# Reading a nanobody interface on a LuxR family regulator

The target is a LuxR family transcriptional regulator from Actinomycetes, possibly a single domain of it: MLGQQIVDDPCLTSDEIRLLAQIASGVTADVAARRLELSARTLRRRLRHICDRIGVNTPIEAVVWAARRQLI

The starting binder is a nanobody of 121 residues: QVQLQESGGGVVGPGGSLRLACAFSGRTDSITIMAWFRQTPGEERDFVAAIWPINNKTSYGDFVEGRFTITRDNAKNTVNLQMNFLKPEDTADYYCAALALVAPGKLDLYWGQGTQVTVSS

Predicted structure:
């Protein structure tokens, strides 16, 4: 219960929050990458990093995580 | 602003199939993601499947392993989850969810009431 949340309190940067908002809006990864001036490969890498830091397995779970916290 | 109603749950033997449905009403034109999650008592909800209405792209949780398929029926404002090769581990309450755009850059998350799936061995 509490033990798994004590190690680190995940903190997302404004750029990472903006990335999740693009995914949530329904645009393709290519469109999201273009809007954020990233390659598709870099966008996927950053999504994986976000997922790892907040303890989820998929970008959709990261979007839900952020929406629950009203970050997006 | 968005209401969700699941149906199609039930009891099935191992290896069996079920088809869940989620009906959306209210401001359905604002929905950007339609999804299924599942929950066993005492645990957090696990991601099962999602579909983006704009392009019908789909995503699945790792445990699905190709056994489930999410589809949309735009005419009926429904999303379906076809579940094949069901295992006892798939026993859970299944919830549909919607993320809807309520203002520029702002999303709200809506949940249904859940439908129970029981895979008895």
């Amino acid at each position: 219960m509490l033990g798994q949340q004590i190690v680190d309190d995940p903190c997302l940067t404004s750029d990472e929050i903006r990335l999740l908002a693009q995914i949530a809006s329904g645009v393709t990864a290519d469109v999201a990458a273009r809007r954020l001036e990233l390659s598709a490969r870099t966008l996927r890498r950053r999504l994986r990093h976000i997922c790892d830091r907040i303890g989820v397995n998929t970008p959709i779970e990261a979007v839900v995580w952020a929406a629950r916290r009203q970050l997006i | 602003q968005v209401q969700l109603q699941e149906s199609g749950g039930g009891v099935v033997g191992p290896g069996g199939s079920l088809r869940l449905a989620c009906a959306f009403s209210g401001r359905t034109d604002s929905i950007t993601i339609m999804a299924w999650f599942r929950q066993t008592p005492g645990e957090e909800r696990d991601f099962v499947a999602a579909i983006w209405p704009i392009n019908n792209k789909t995503s699945y949780g790792d445990f699905v392993e190709g056994r489930f398929t999410i589809t949309r029926d735009n005419a009926k404002n429904t999303v379906n989850l076809q579940m094949n090769f069901l295992k006892p581990e798939d026993t859970a309450d299944y919830y549909c969810a919607a993320l809807a755009l309520v203002a520029p850059g702002k999303l709200d998350l809506y949940w249904g009431q859940g439908t129970q799936v029981t895979v008895s061995s």

The site comprises the target's helical residues A21, I23, A24, S25, I60, E61, V63, V64, A67 and R68, with G26, N57, T58 and I72 in loops. Every structure and binding outcome here comes from computation, and none has been measured.

Numbering runs sequentially along each chain, without an antibody scheme. All replacements are in the binder, and each mutant is compared with the template, the best design so far.

## CDR1, CDR3 and their neighbors

Suppose T32->S and L99->Y are introduced together. What happens to binding? It probably weakens. In the template, T32 in CDR1 hydrogen-bonds to the backbone of target A24, while L99 in CDR3 grazes target V63, V64 and A67. Serine gives up a methyl group and tyrosine brings a polar ring, but the mutant has no reliable pose to show which matters.

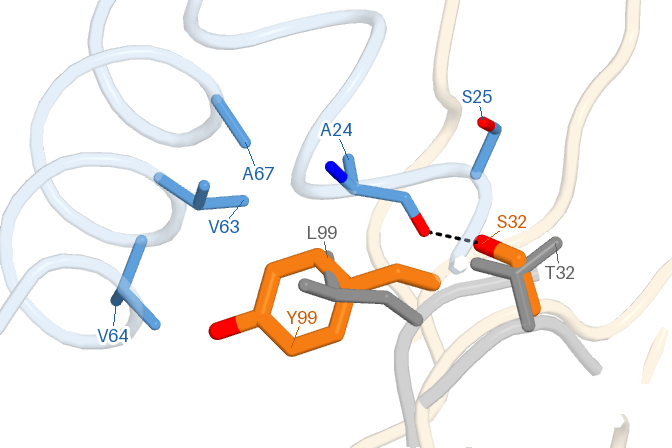
T32->S and L99->Y with target A24, S25, V63, V64 and A67; close-ups show old side chains gray, new ones orange and target residues blue. Here and below, any dashes link polar atoms that lie close in one sampled model; the text counts only contacts that most of the models share.

Would T32->M with A50->I strengthen the grip? No, the predicted grip weakens. Methionine lacks the hydroxyl that threonine can offer target A24, and isoleucine adds bulk in CDR2 where A50 just reaches target I60. Either could interfere, though the complex is too uncertain to tell.

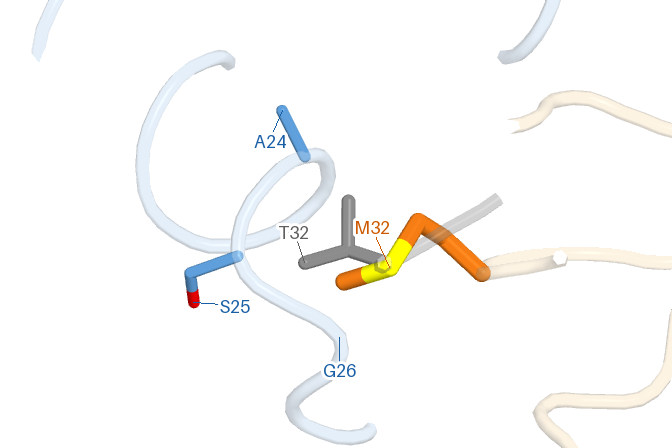
T32->M with target A24, S25 and G26.

What is the net effect of I33->F and L99->W? A predicted loss. I33 in CDR1 rests against target A24 and I60, and L99 lies by the target's V63 and V64. Two large rings may be too much here together, but no dependable pose confirms crowding.

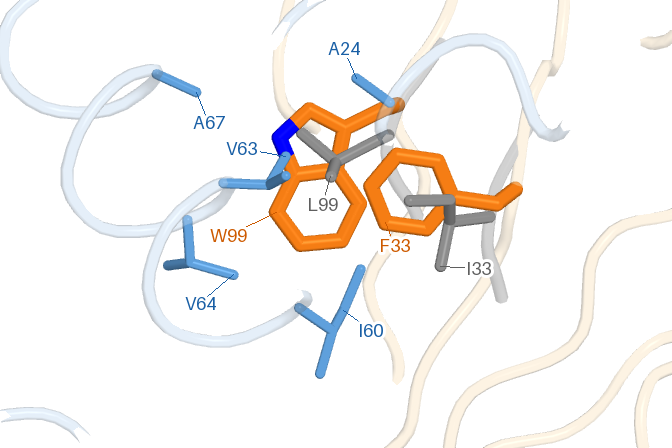
I33->F and L99->W with target A24, I60, V63, V64 and A67.

Which way does binding move with G105->L and K106->I? Downward, by prediction. In CDR3, G105 skims target I72 and K106 has no stable partner. The mutant cannot be placed with confidence, so making this loop more hydrophobic yields no contact we can point to.

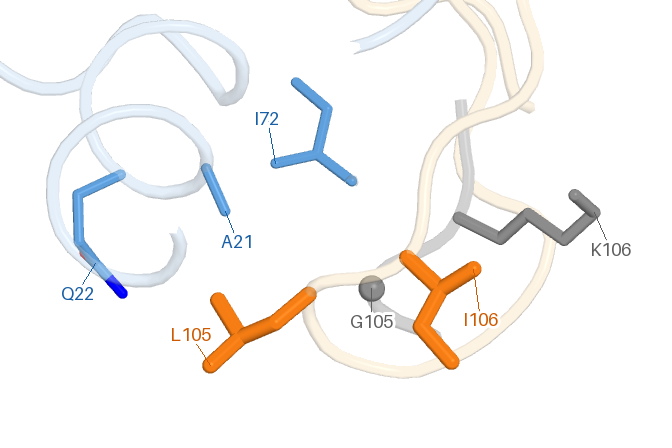
G105->L and K106->I with target A21, Q22 and I72.

Does L99->F with G105->T hurt? No, predicted binding is essentially unchanged, and the template stays. F99 packs against target V63 and V64, which leucine only grazed, and T105 brushes target R18, A21 and I72. Meanwhile the binder's R45 comes close to target R68, and repulsion between the two positive charges may offset the added packing.

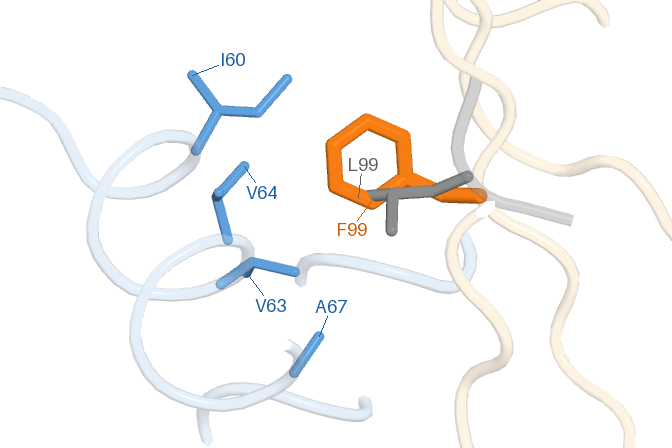
L99->F with target I60, V63, V64 and A67.

Is the mutant with I33->K and L99->F going to bind worse? Yes, far worse by prediction, with no trustworthy pose. Since F99 is tolerated in the previous mutant, suspicion falls on lysine, which puts a charge where isoleucine meets the nonpolar target A24 and I60.

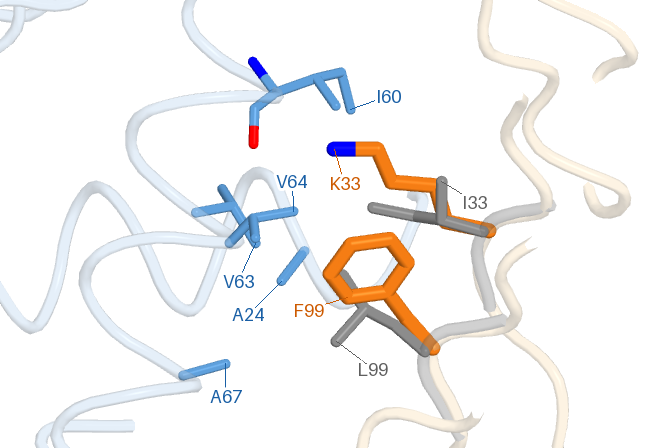
I33->K and L99->F, laid onto the earlier design's pose, with target A24, I60, V63, V64 and A67.

## CDR2 and the contacts around it

Suppose we introduce W52->M and L101->Q. What becomes of binding? It is predicted to improve greatly. W52 in CDR2 hydrogen-bonds to the backbone of target I23 and lies against G26 and I60. M52 gives up that bond and packs on target I23 and I60. In CDR3, Q101 lightly touches target S25, where leucine had no steady contact.

The pose also shifts. The binder's I33 trades target A24 for V63 and V64, its T32 gains target G26, and its F47 leaves target I60. A slimmer, flexible methionine may let the surfaces settle together, although we cannot separate the two replacements. Both go forward in the new template.

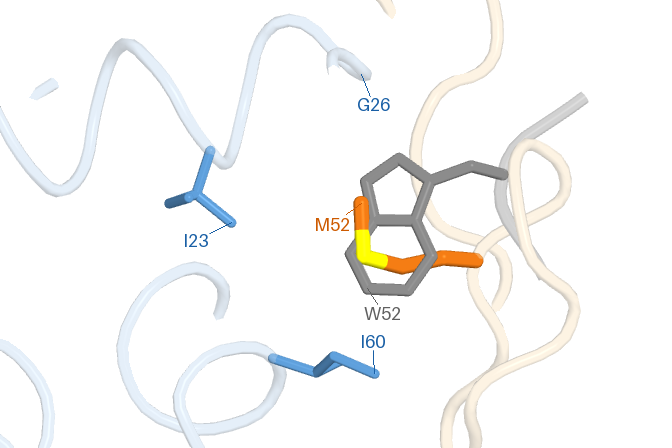
W52->M with target I23, G26 and I60.

Would S59->D with L109->S tighten the grip? No, it is expected to weaken sharply. In this template, S59 in CDR2 hydrogen-bonds to target T58 and packs on T58 and I60, while L109 in CDR3 leans on target R68. Serine may be too short to replace that leucine, but no credible pose emerges to check.

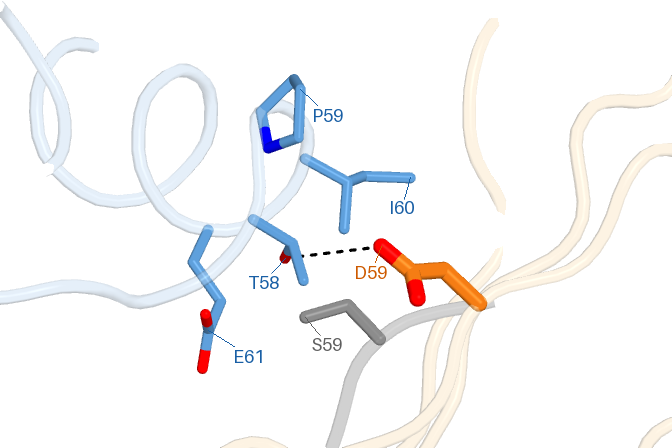
S59->D with target T58, P59, I60 and E61.

What is the net result of pairing S59->D with L99->V? A large predicted loss. D59 retains serine's contacts. L99 in the template packs on target A24 and A67, and the shorter valine keeps only A67. The binder's M52 gains target A24, but its L107 loses that residue and its T32 loses target S25 and G26. Thinner packing around this stretch may contribute.

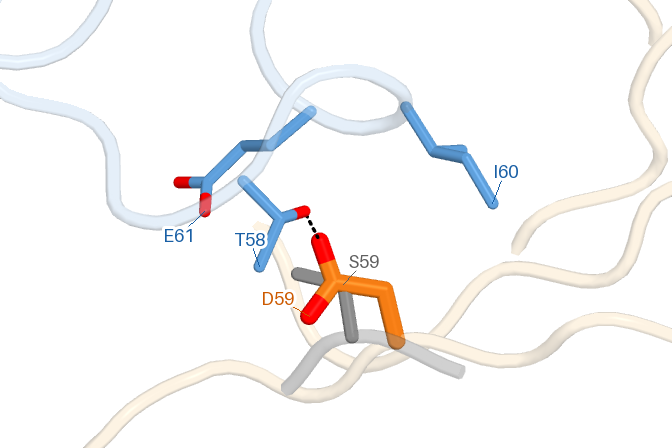
S59->D with target T58, I60 and E61.

In which direction do M52->Y and L109->H take binding? Steeply downward in the prediction, without a reliable pose. Tyrosine returns a rigid ring to the spot where methionine fits against target I23 and I60. Histidine puts a polar ring in place of the leucine on target R68. Either could be responsible.

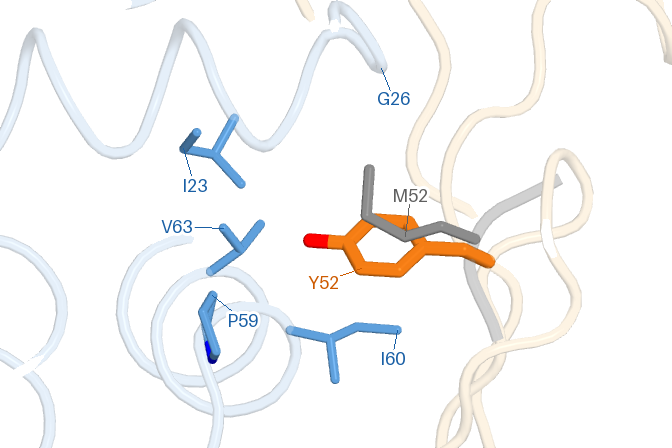
M52->Y with target I23, G26, P59, I60 and V63.

Does S59->F with L99->A harm binding? Yes, severely, according to the prediction. Phenylalanine cannot make serine's hydrogen bond to target T58, and alanine offers much less than leucine to target A24 and A67. This is chemical reasoning only, because the mutant's placement is uncertain.

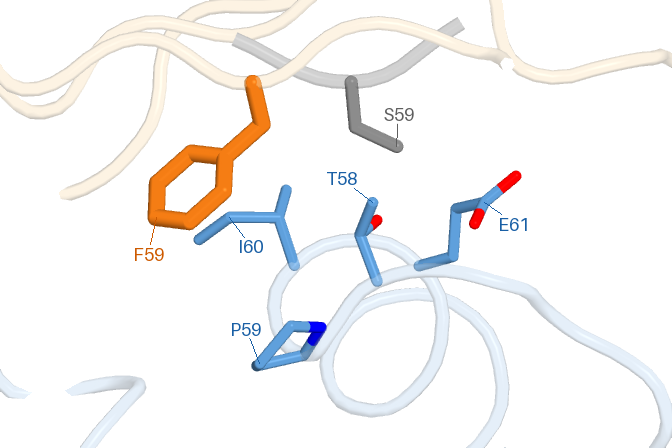
S59->F with target T58, P59, I60 and E61.

## The hydrophobic patch and its borders

Will I33->T with L109->D bind worse? Yes, it is predicted to be much worse, and no pose is convincing. Threonine brings a hydroxyl to the hydrophobic patch of target I60, V63 and V64 that I33 covers. Aspartate might in principle pair with target R68, but it sacrifices leucine's nonpolar surface, and we have no evidence of a salt bridge.

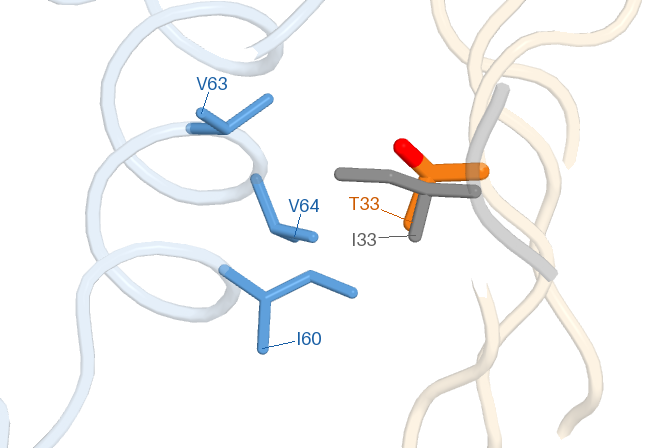
I33->T with target I60, V63 and V64.

Suppose T32->I and S59->A go in. How does binding respond? It probably weakens. I32 packs on target A24 but loses threonine's backbone hydrogen bond there, along with target S25 and G26. A59 still packs on target T58 and I60 but cannot hydrogen-bond to T58. The binder's L107 also leaves target A24. Removing both hydroxyls plausibly costs more than the remaining packing repays.

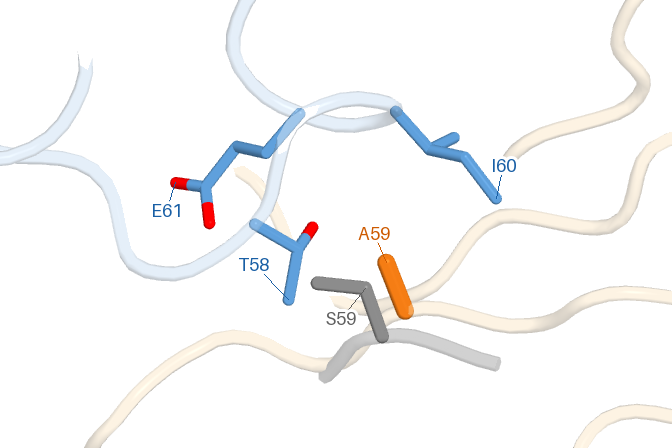
S59->A with target T58, I60 and E61.

Would S59->D with L109->F give a stronger hold? No, the modelled hold is weaker. D59 keeps serine's contacts and adds a hydrogen bond to the backbone of target I60. F109 reaches target V64 as well as R68, and M52 gains target G26, while the binder's R45 loses its backbone hydrogen bond to target R68.

These contacts do not readily explain the decline. Every S59->D mutant falls behind, perhaps because target E61 places a negative charge nearby, but each also carries a second replacement.

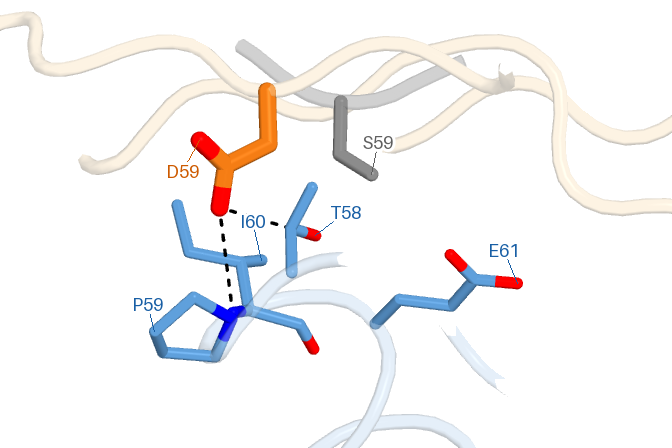
S59->D with target T58, P59, I60 and E61.

What do I54->T and T58->K, both in the binder's CDR2, do on balance? They give a predicted net loss. I54 grazes target G26 and T28, and threonine retains only G26. K58 skims target I60 just as threonine did. The local changes are small, so the cost may lie elsewhere, where the binder's T32 loses target G26 and its L107 loses target A24.

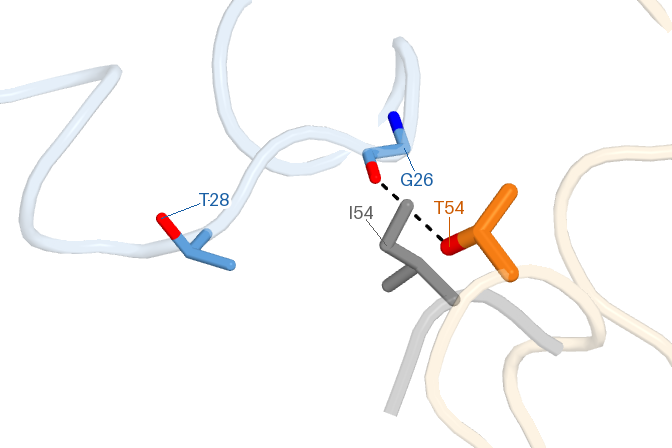
I54->T with target G26 and T28.

Where does binding go with L99->T and L109->I? Down, in the model. T99 only brushes target V64 and A67, in place of leucine's packing on A24 and A67, while I109 stays on target R68. The binder's M52 gains target A24, and its L107 gains target A67 and a backbone hydrogen bond with I72. But T32 loses its bond to target A24 and its packing on S25 and G26, which may outweigh those gains.

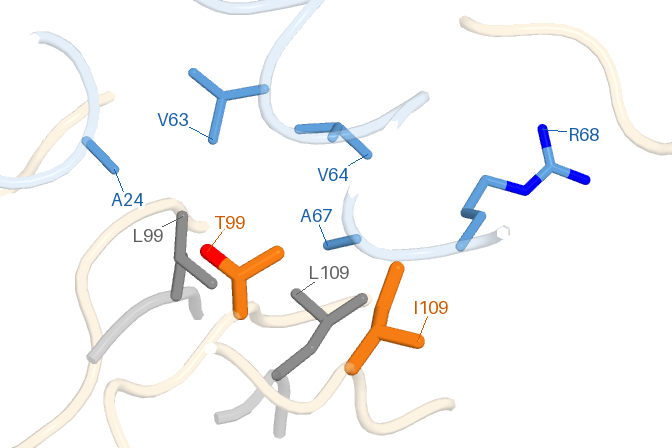
L99->T and L109->I with target A24, V63, V64, A67 and R68.

Does I33->D with L99->H damage binding? Yes, the predicted damage is large. The original side chains cover target I60, V63, V64, A24 and A67, all nonpolar. Burying a carboxylate and a polar ring there would probably be costly, though no confident structure shows it.

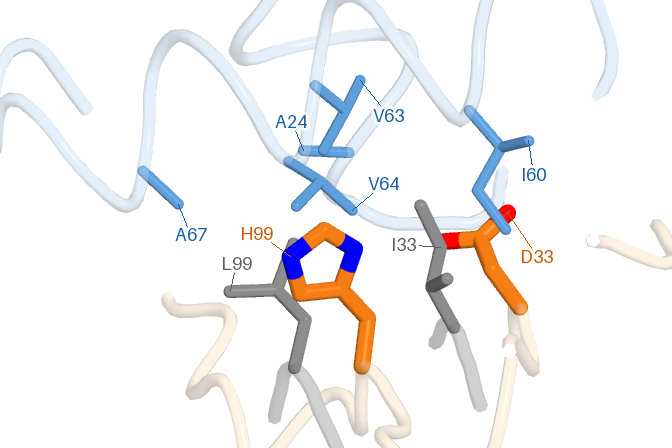
I33->D and L99->H with target A24, I60, V63, V64 and A67.

Is I33->F with S59->N going to bind less well? Yes, much less well by prediction. F33 covers the same target residues as isoleucine, but N59 loses serine's hydrogen bond and only grazes target T58 and I60. The binder's F37 and R45 also lose target R68, and its L99 loses target A67. The ring may keep its own contacts while displacing its neighbors, although asparagine could share the blame.

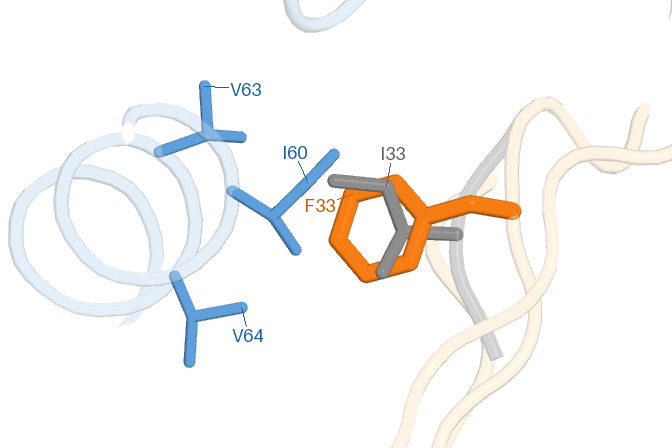
I33->F with target I60, V63 and V64.

Suppose P53->L and L107->F are introduced. What happens to binding? It likely improves. In CDR3, L107 packs on target A24 and I72, and phenylalanine keeps both while adding A21 and S25. The binder's T32 loses target G26 and its I33 loses target V64. The broader ring is the plausible source of the gain, since position 53 has no steady target contact before or after, but removing proline could reshape CDR2. Both replacements are kept.

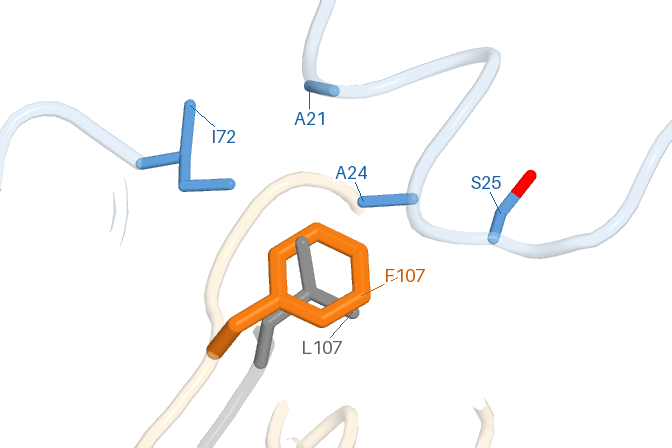
L107->F with target A21, A24, S25 and I72.

## What this target wants from a binder

The best design carries W52->M, P53->L, L101->Q and L107->F. It is predicted to bind far better than the start, with a confidently modelled interface.

Its sequence is: QVQLQESGGGVVGPGGSLRLACAFSGRTDSITIMAWFRQTPGEERDFVAAIMLINNKTSYGDFVEGRFTITRDNAKNTVNLQMNFLKPEDTADYYCAALAQVAPGKFDLYWGQGTQVTVSS

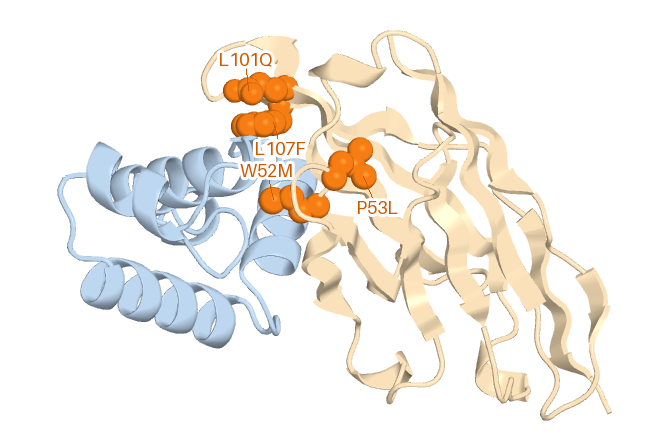
The whole final complex, with the target pale blue, the binder pale orange and side chains that differ from the start as orange spheres.

The predictions favor a hydrophobic center with well-fitted side chains. The binder's I33 covers target I60 and V63, its flexible M52 lies on target I23, G26 and I60, and its I54 meets target G26. In CDR3, L99 meets target A67, L109 rests on target R68, and the aromatic F107 spans target A21, A24, S25 and I72.

At the borders they favor small hydroxyl side chains, with T32 bonding to the backbone of target A24 and S59 to target T58. The framework contributes too: F37 packs on target V64 and R68, F47 packs on target E61, R45 makes a backbone hydrogen bond to target R68, and D62 bonds to target N57.

The predictions argue against charged or polar residues at binder position 33, smaller or polar ones at 99, and replacing T32, S59 or L109. Rings depend on location: phenylalanine accompanies a gain at 107, can be tolerated at 99, and appears only in poorer mutants at 33, 59 and 109. Because every replacement comes paired with another, these preferences for individual positions remain inferences.